# A nanobody against the transcriptional regulator WhiB

A tryptophan flanked by pairs of glycines marks the site on WhiB, a transcriptional regulator from Pseudonocardiaceae, at which this nanobody was modelled. All structures and binding effects described here were computed, and none was measured.

Target: MPAPESLHYGRLDAAGRFAEADPHQLHRQVESTVERGCRDAAPEEFFPADGTRFSREALLEERDRIDTLCRSCPVREECLAAALLRGEIYGGWGGLTQPDYQVVQRLWRQRKSDRAA

Starting nanobody: QVQLQESGGGLVQAGGSLRLSCAASGSTSSIFMMGWYRQAPGKEREQVAGILKNGKTIYADSVKGRFTISRDNDTVYLQMNSLKPEDTAVYYCAAHLPGGGGGGYGPEYWGQGTQVTVSS

Modelled complex:
């Protein structure tokens, strides 16, 4: 699992705005937003095979591809937050590739566990 | 429109087994993935397992080796073995469809939930 980068901490902090939100409400906001590049994307573009590993170069290319779909999405942060609150373990969410999402998801759960302790 | 009907929850002693079922009906041909989420009191919901249309499966680390997801047509099963008290939760079936989800295909339809209680 890759080490966290400034990208991951930035996305984690932005998603933190929604830590107390209802994930179903956030999901409905995302679904009702027509200006999403992912509407026409095939499912495989966000759900790579389980156990897929990326070289650094392939990861950067995947980030660029996902960014093309999600960079201008007005609900990008809501998408990420809803996925984190639902406990998603698979897929790319909120403008993150699957491996980047998994890093952010790990950090999210760790922060929630630390606060509860 | 898709309807999801869950069954198979109940009370079981630690170390025991349960099998959950989720039958999907309606416009099911576009379902990309079906799976199971769970939520214990005072905790966030978490995805437990999923099965894609092509047969691929995913599992949370906390259940790998103990839980098995499988599909027969539009019915998805979750075989839960070696159950632990920490598996106690309401288990929800969910279906992921294209065309509506954010940066992926988020779950569009949910079942009502079925309670699983594991006593020590």
């Amino acid at each position: 699992m890759p080490a966290p980068e400034s990208l991951h901490y930035g996305r984690l902090d932005a998603a933190g705005r929604f830590a107390e939100a209802d994930p179903h409400q956030l999901h409905r906001q995302v679904e009702s937003t027509v200006e999403r590049g992912c509407r026409d994307a095939a499912p495989e573009e966000f759900f790579p095979a389980d156990g897929t590993r990326f070289s650094r170069e392939a990861l950067l290319e995947e980030r660029d591809r996902i960014d093309t779909l999600c960079r201008s999405c007005p609900v990008r942060e809501e998408c990420l937050a809803a996925a984190l609150l639902r406990g998603e373990i698979y897929g790319g969410w909120g403008g993150l590739t699957q491996p980047d999402y998994q890093v952010v998801q790990r950090l999210w759960r760790q922060r929630k566990s630390d606060r509860a302790a | 429109q898709v309807q999801l009907q869950e069954s198979g929850g109940g009370l079981v002693q630690a170390g025991g087994s349960l099998r959950l079922s989720c039958a999907a009906s309606g416009s099911t041909s576009s379902i990309f993935m079906m799976g199971w989420y769970r939520q214990a009191p005072g905790k966030e919901r978490e995805q437990v397992a999923g099965i894609l249309k092509n047969g691929k499966t995913i599992y949370a680390d906390s259940v790998k080796g103990r839980f098995t997801i499988s599909r027969d047509n539009d019915t998805v099963y979750l075989q839960m073995n070696s159950l632990k008290p920490e598996d106690t939760a309401v288990y929800y079936c969910a279906a992921h469809l294209p065309g509506g989800g954010g940066g992926g295909y988020g779950p569009e339809y949910w079942g009502q939930g079925t309670q699983v209680t594991v006593s020590s």

Residues are numbered sequentially along each chain, not by an antibody scheme. At the outset, the binder's CDR1 and CDR3 met target Pro43 and Phe47, CDR2 met Ile89 and Tyr90, and the framework reached Glu88. Each mutant was made from the best design so far, the incumbent, and compared with it. All changes were to the binder.

## 1. L52N and G106P

Leu52 in CDR2 rested against target Tyr90, while Gly106 in CDR3 grazed His27, Arg86 and Trp93. Together, L52N and G106P were expected to weaken binding greatly. No reliable pose emerged. Proline may have distorted the loop, but neither change could be blamed individually.

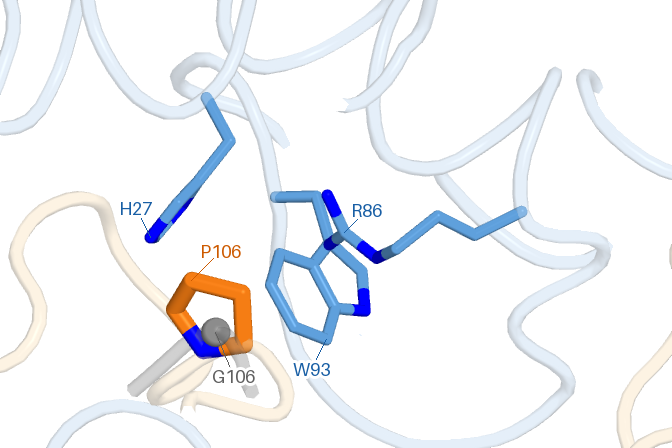
G106P near target His27, Arg86 and Trp93, with the old side chain gray, the new one orange and target residues blue. These views use one predicted model apiece and draw its polar contacts as dashes; the text follows the consensus of the predictions, so the two can differ.

## 2. F32L

Phe32 in CDR1 lay against target Pro43 and Phe47. The predicted outcome of F32L for target engagement was a loss. Leucine kept Pro43 but no longer reached Phe47, suggesting that the broad aromatic ring was needed to span both.

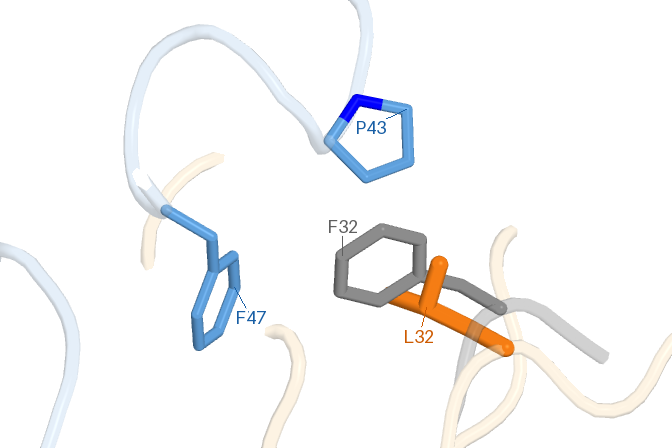
F32L with target Pro43 and Phe47.

## 3. G103A

Gly103 in CDR3 brushed target Cys38, Phe46, Cys79, Gly92 and Trp93. The G103A mutant was predicted to bind much like the incumbent. Its methyl group met target Val30, while binder Pro107 lost a backbone hydrogen bond to His27, perhaps cancelling any gain.

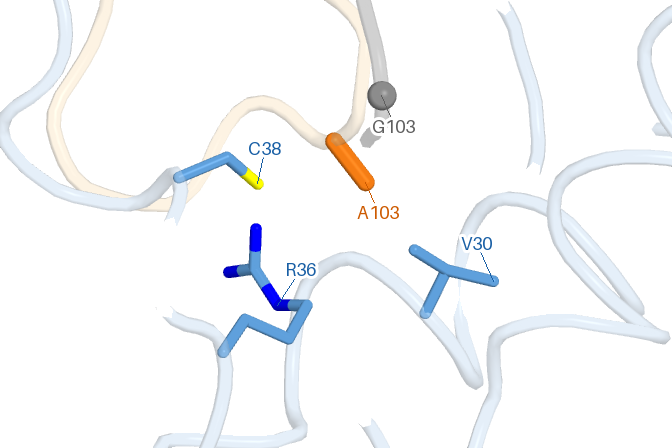
G103A with target Val30, Arg36 and Cys38, the old binder overlaid on the new pose.

## 4. K56R

Lys56 in CDR2 only skimmed target Ala49 and Asp50. The K56R mutant was expected to bind on par with the incumbent. Arginine hydrogen-bonded to target Tyr90 and the Pro48 backbone, but binder Pro107 lost its bond to His27. Exposed hydrogen bonds compete with water and may have added little.

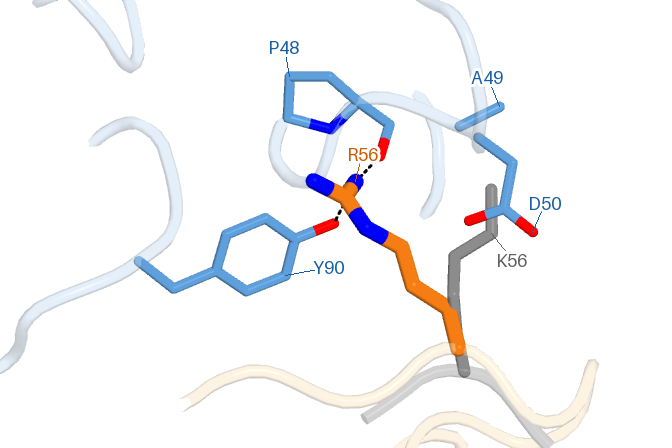
K56R with target Pro48, Ala49, Asp50 and Tyr90.

## 5. L52E

Binder Leu52 made a nonpolar contact with target Tyr90. In silico, the L52E mutant's affinity roughly matched the incumbent's. Glutamate left Tyr90 and only grazed Phe47, while binder Lys56 gained a hydrogen bond to the target's Pro48 backbone. The leucine contact thus seemed dispensable.

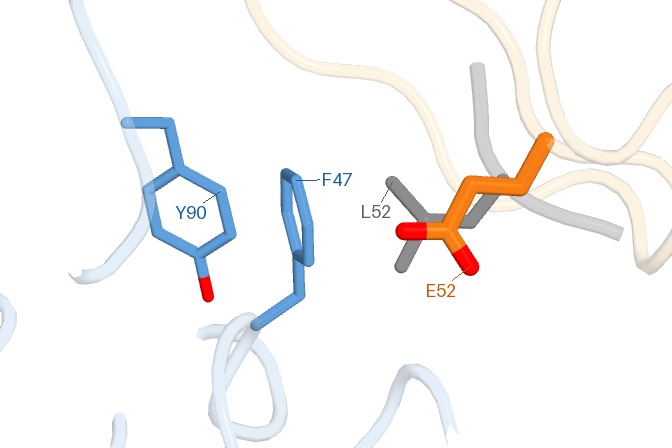
L52E with target Phe47 and Tyr90.

## 6. L52Y

The same leucine, beside target Tyr90, became tyrosine. With L52Y in place, predicted binding fell. The ring settled against target Phe47 instead. Since glutamate had also abandoned Tyr90 without penalty, bulk was a likelier cause, although the contacts did not establish it.

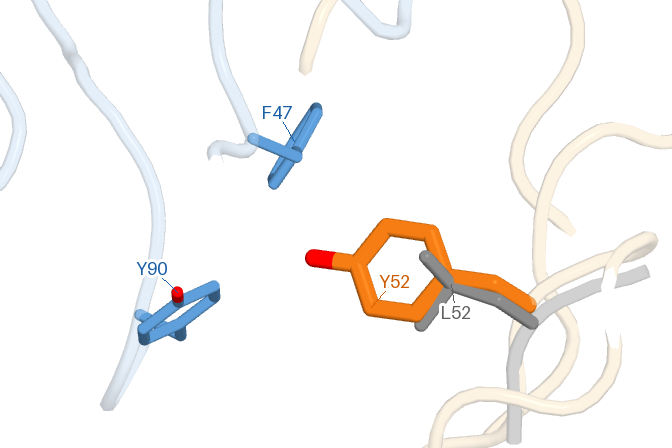
L52Y with target Phe47 and Tyr90.

## 7. T57Q

Thr57 in CDR2 had only slight contact with target Asp50. T57Q was expected to leave binding about as it was. Glutamine found no lasting partner, consistent with a position at the margin of the interface.

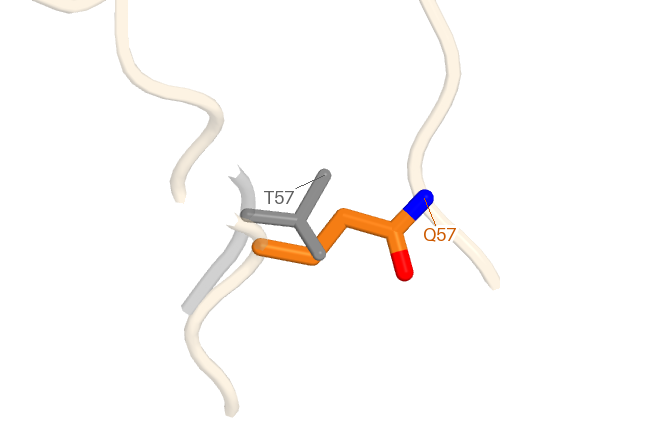
T57Q, with no target residue close enough to be drawn.

## 8. G103F

Binder Gly103 lay loosely near target Cys38, Phe46, Cys79, Gly92 and Trp93. The computed outcome of G103F was a loss of binding. Yet the ring nestled among target Phe46, Ile66, Cys70, Gly92 and Trp93. These contacts did not explain the decline; accommodating so large a group may have strained the loop.

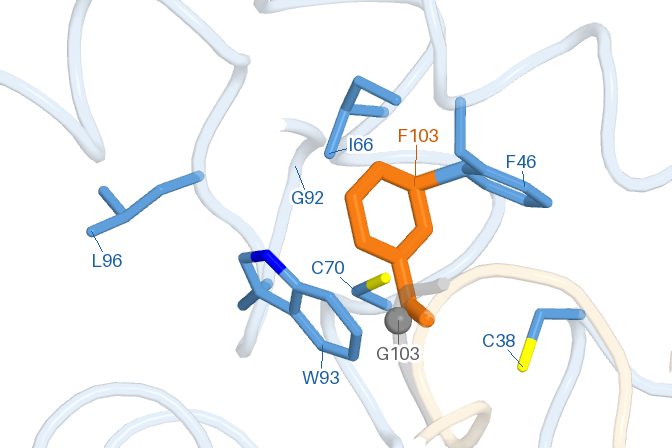
G103F among target Cys38, Phe46, Ile66, Cys70, Gly92, Trp93 and Leu96.

## 9. Y105E

Tyr105 in CDR3 covered target Pro43 and Phe47 and hydrogen-bonded to the Ala41 backbone. The Y105E mutant was predicted to be a weaker binder than the incumbent. Glutamate lost these interactions, merely brushing Phe47 and Trp93. A carboxylate was probably a poor substitute for a ring on this nonpolar patch.

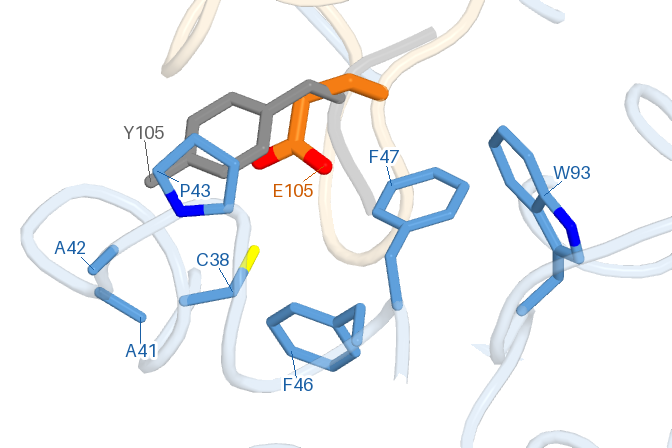
Y105E with target Ala41, Pro43, Phe47 and Trp93.

## 10. G102F and Y105F

Binder Gly102 grazed target Cys79, and Tyr105 engaged Ala41, Pro43 and Phe47. The double mutant was expected to show weaker binding than the incumbent. Phe102 met target Cys38 and bonded through its backbone to Arg36. Phe105 touched Pro43, Phe46 and Phe47 but lacked the hydroxyl that had bound Ala41. Either change might have been responsible.

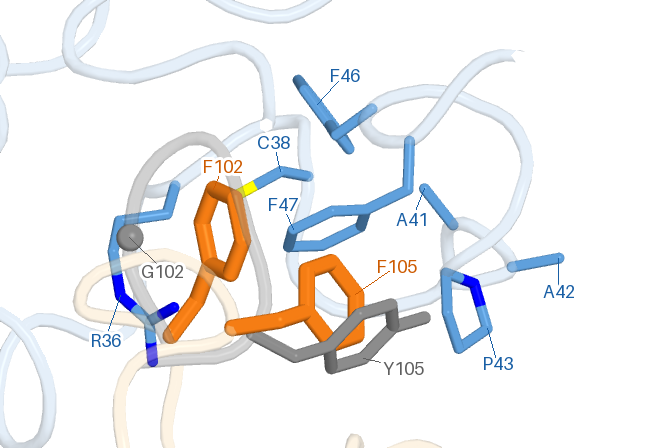
G102F and Y105F with target Arg36, Cys38, Ala41, Pro43, Phe46 and Phe47.

## 11. K56E

Binder Lys56 sat lightly against target Ala49 and Asp50. In silico, the K56E mutant's affinity improved, and it became the incumbent. Glutamate fitted more closely against Ala49. With acidic Asp50 nearby, simple charge pairing could not account for the gain, and the contacts offered little further explanation.

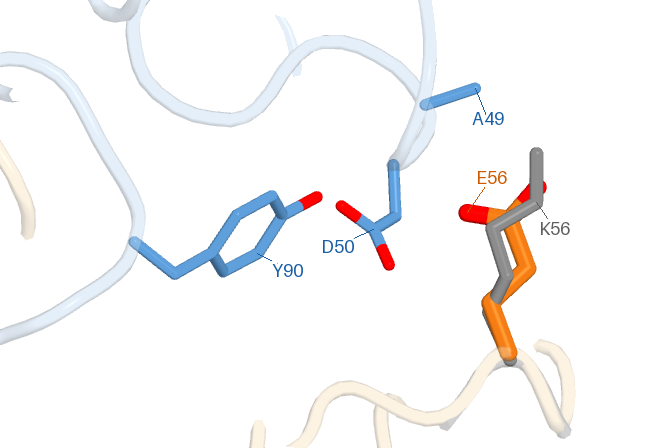
K56E with target Ala49, Asp50 and Tyr90.

## 12. G102N and G103D

In the new incumbent, Gly102 skirted target Val30 and Cys38, and Gly103 skirted Phe46, Cys79, Gly92 and Trp93. With G102N and G103D in place, predicted binding fell. Asn102 met Phe46 and Trp93 and bonded to the Gly92 backbone; Asp103 hydrogen-bonded to His27 and formed a salt bridge with Arg86. Stripping water from these polar groups, or losing glycine's flexibility, may have cost more than the bonds returned.

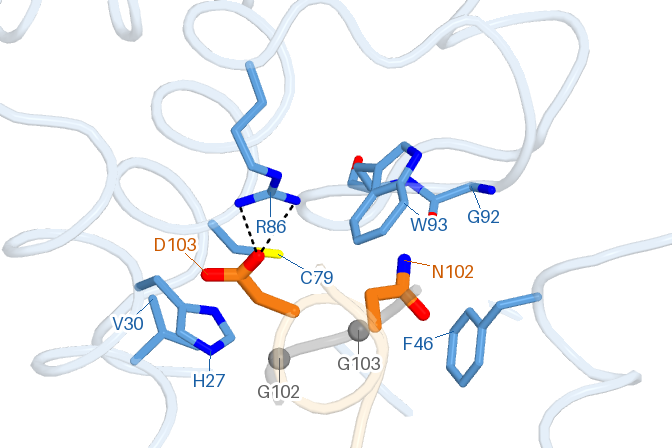
G102N and G103D with target His27, Phe46, Arg86, Gly92 and Trp93, the old binder overlaid on the new pose.

## 13. H96K and Y105F

His96 in CDR3 scarcely reached target Glu88, while Tyr105 lay over Ala42, Pro43 and Phe47 and bonded to the Ala41 backbone. H96K with Y105F was expected to improve binding, and both were carried forward. Lys96 formed a salt bridge with Glu88 and touched Trp93, despite the like charge of nearby Arg86. Phe105 lay against Phe46, Phe47 and Trp93, its backbone bonding to Arg36. Charge pairing and aromatic burial were both plausible contributors, but neither change was tested alone.

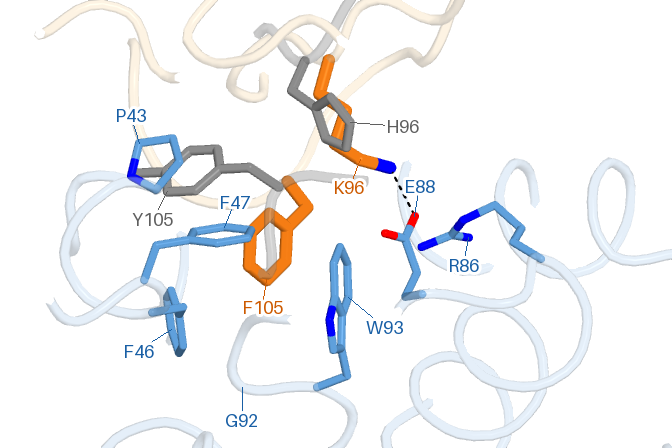
H96K and Y105F with target Phe46, Phe47, Arg86, Glu88 and Trp93.

## 14. Y59W

Tyr59 in CDR2 made glancing contact with target Ile89. The predicted outcome of Y59W was essentially no change in binding. Tryptophan came no closer, and binder Ile58 lost contact with target Asp50. The larger ring apparently found no additional surface to cover.

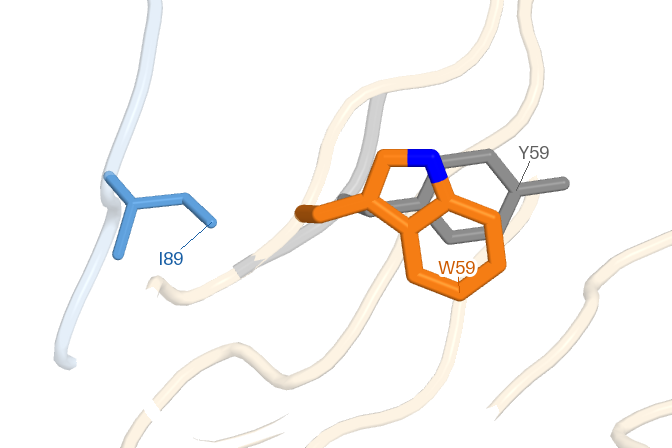
Y59W with target Ile89.

## 15. G104A

Gly104 in CDR3 formed backbone-to-backbone hydrogen bonds with target Cys38 and Ala41. The G104A mutant was predicted to be a stronger binder and replaced the incumbent. Alanine kept those bonds, added a backbone bond to Arg36, and fitted against Cys38 and Phe46; binder Phe105 also reached Cys38. The methyl group probably filled a small gap while steadying the loop.

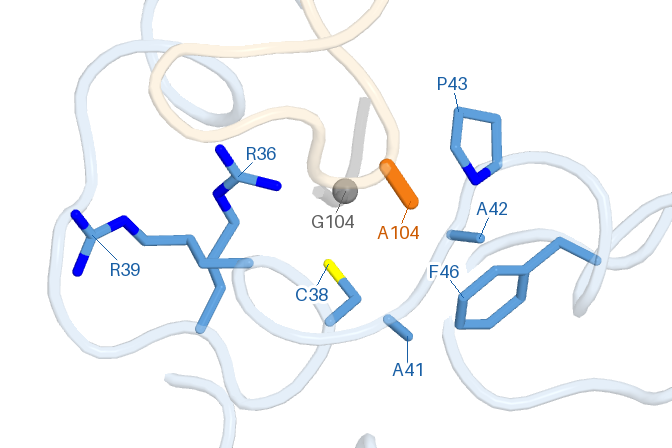
G104A with target Arg36, Cys38, Ala41 and Phe46.

## 16. G103R and G106R

Binder Gly103 now skimmed target Cys38, Arg39, Ala41 and Pro43, and the Gly106 backbone hydrogen-bonded to His27. The double arginine mutant was expected to bind far more weakly than the incumbent. Arg103 found no stable partner, Arg106 only brushed the target, and binder Ala104 lost its bonds to Arg36 and Cys38. The long, charged side chains likely unseated the loop.

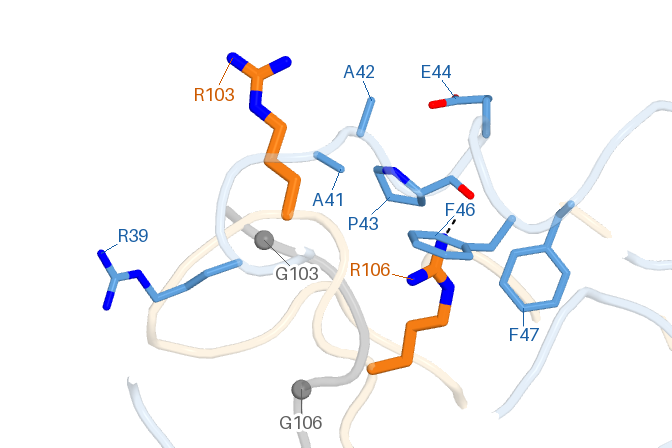
G103R and G106R with target Arg39, Ala41, Pro43, Phe46 and Phe47.

## 17. G103L and F105V

Binder Gly103 bordered target Cys38, Arg39, Ala41 and Pro43, while Phe105 lay against Cys38, Phe46 and Trp93. In silico, the double mutant's affinity declined. Leu103 took up Phe46, Val105 shifted to His27 and Val30, and binder Ala104 again lost its bonds to Arg36 and Cys38. Added bulk at one position, a missing ring at the other, or both may have rearranged the loop.

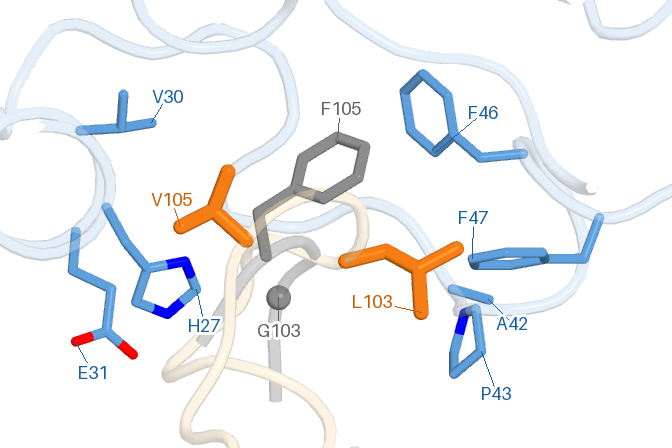
G103L and F105V with target His27, Val30, Phe46 and Phe47.

## 18. T57A and P107F

Binder Thr57 grazed target Asp50, and Pro107 in CDR3 leaned on Glu31. With T57A and P107F in place, predicted binding fell. Both new residues kept the same partners, but binder Ala104 lost its bonds to Arg36, Cys38 and Ala41. Removing proline's restraint on the loop was a plausible cause, although the changes were not separated.

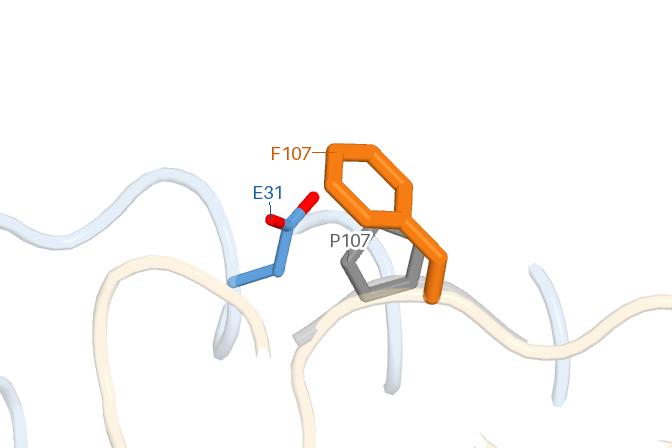
P107F with target Glu31.

## The final design

The best design was mutant 15, which carried K56E, H96K, G104A and Y105F. It had a confidently modelled interface and was predicted to bind far better than the starting nanobody.

Final nanobody: QVQLQESGGGLVQAGGSLRLSCAASGSTSSIFMMGWYRQAPGKEREQVAGILKNGETIYADSVKGRFTISRDNDTVYLQMNSLKPEDTAVYYCAAKLPGGGGGAFGPEYWGQGTQVTVSS

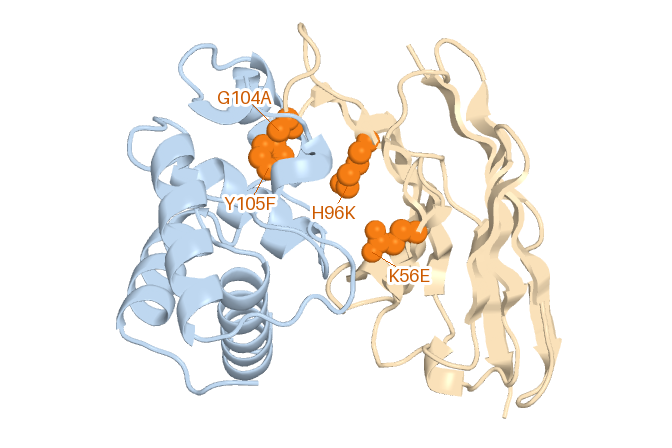
The final complex, with the target pale blue, the binder pale orange and side chains differing from the start as orange spheres.

## What the target wants

The predictions favored aromatic rings at binder position 32, spanning target Pro43 and Phe47, and at 105, against Cys38, Phe46 and Trp93. They favored alanine at 104, with its backbone bonded to Arg36, Cys38 and Ala41, and glutamate at 56, beside Ala49. Lysine at 96, paired with target Glu88, was favored in combination with Phe105. Binder Tyr37, Gln47 and Ile58 held the target's Gly87 to Tyr90 loop but were never varied.

Binder positions 57 and 59 seemed tolerant, and 52 accepted leucine or glutamate but not tyrosine. The predictions argued against an acid at 105 and against bulky or charged residues at 102, 103 and 106, though most of those were tried only in pairs. Above all, they favored a compact CDR3, with Pro107 retained and the backbone bonds of Ala104 intact, over one that merely made more contacts.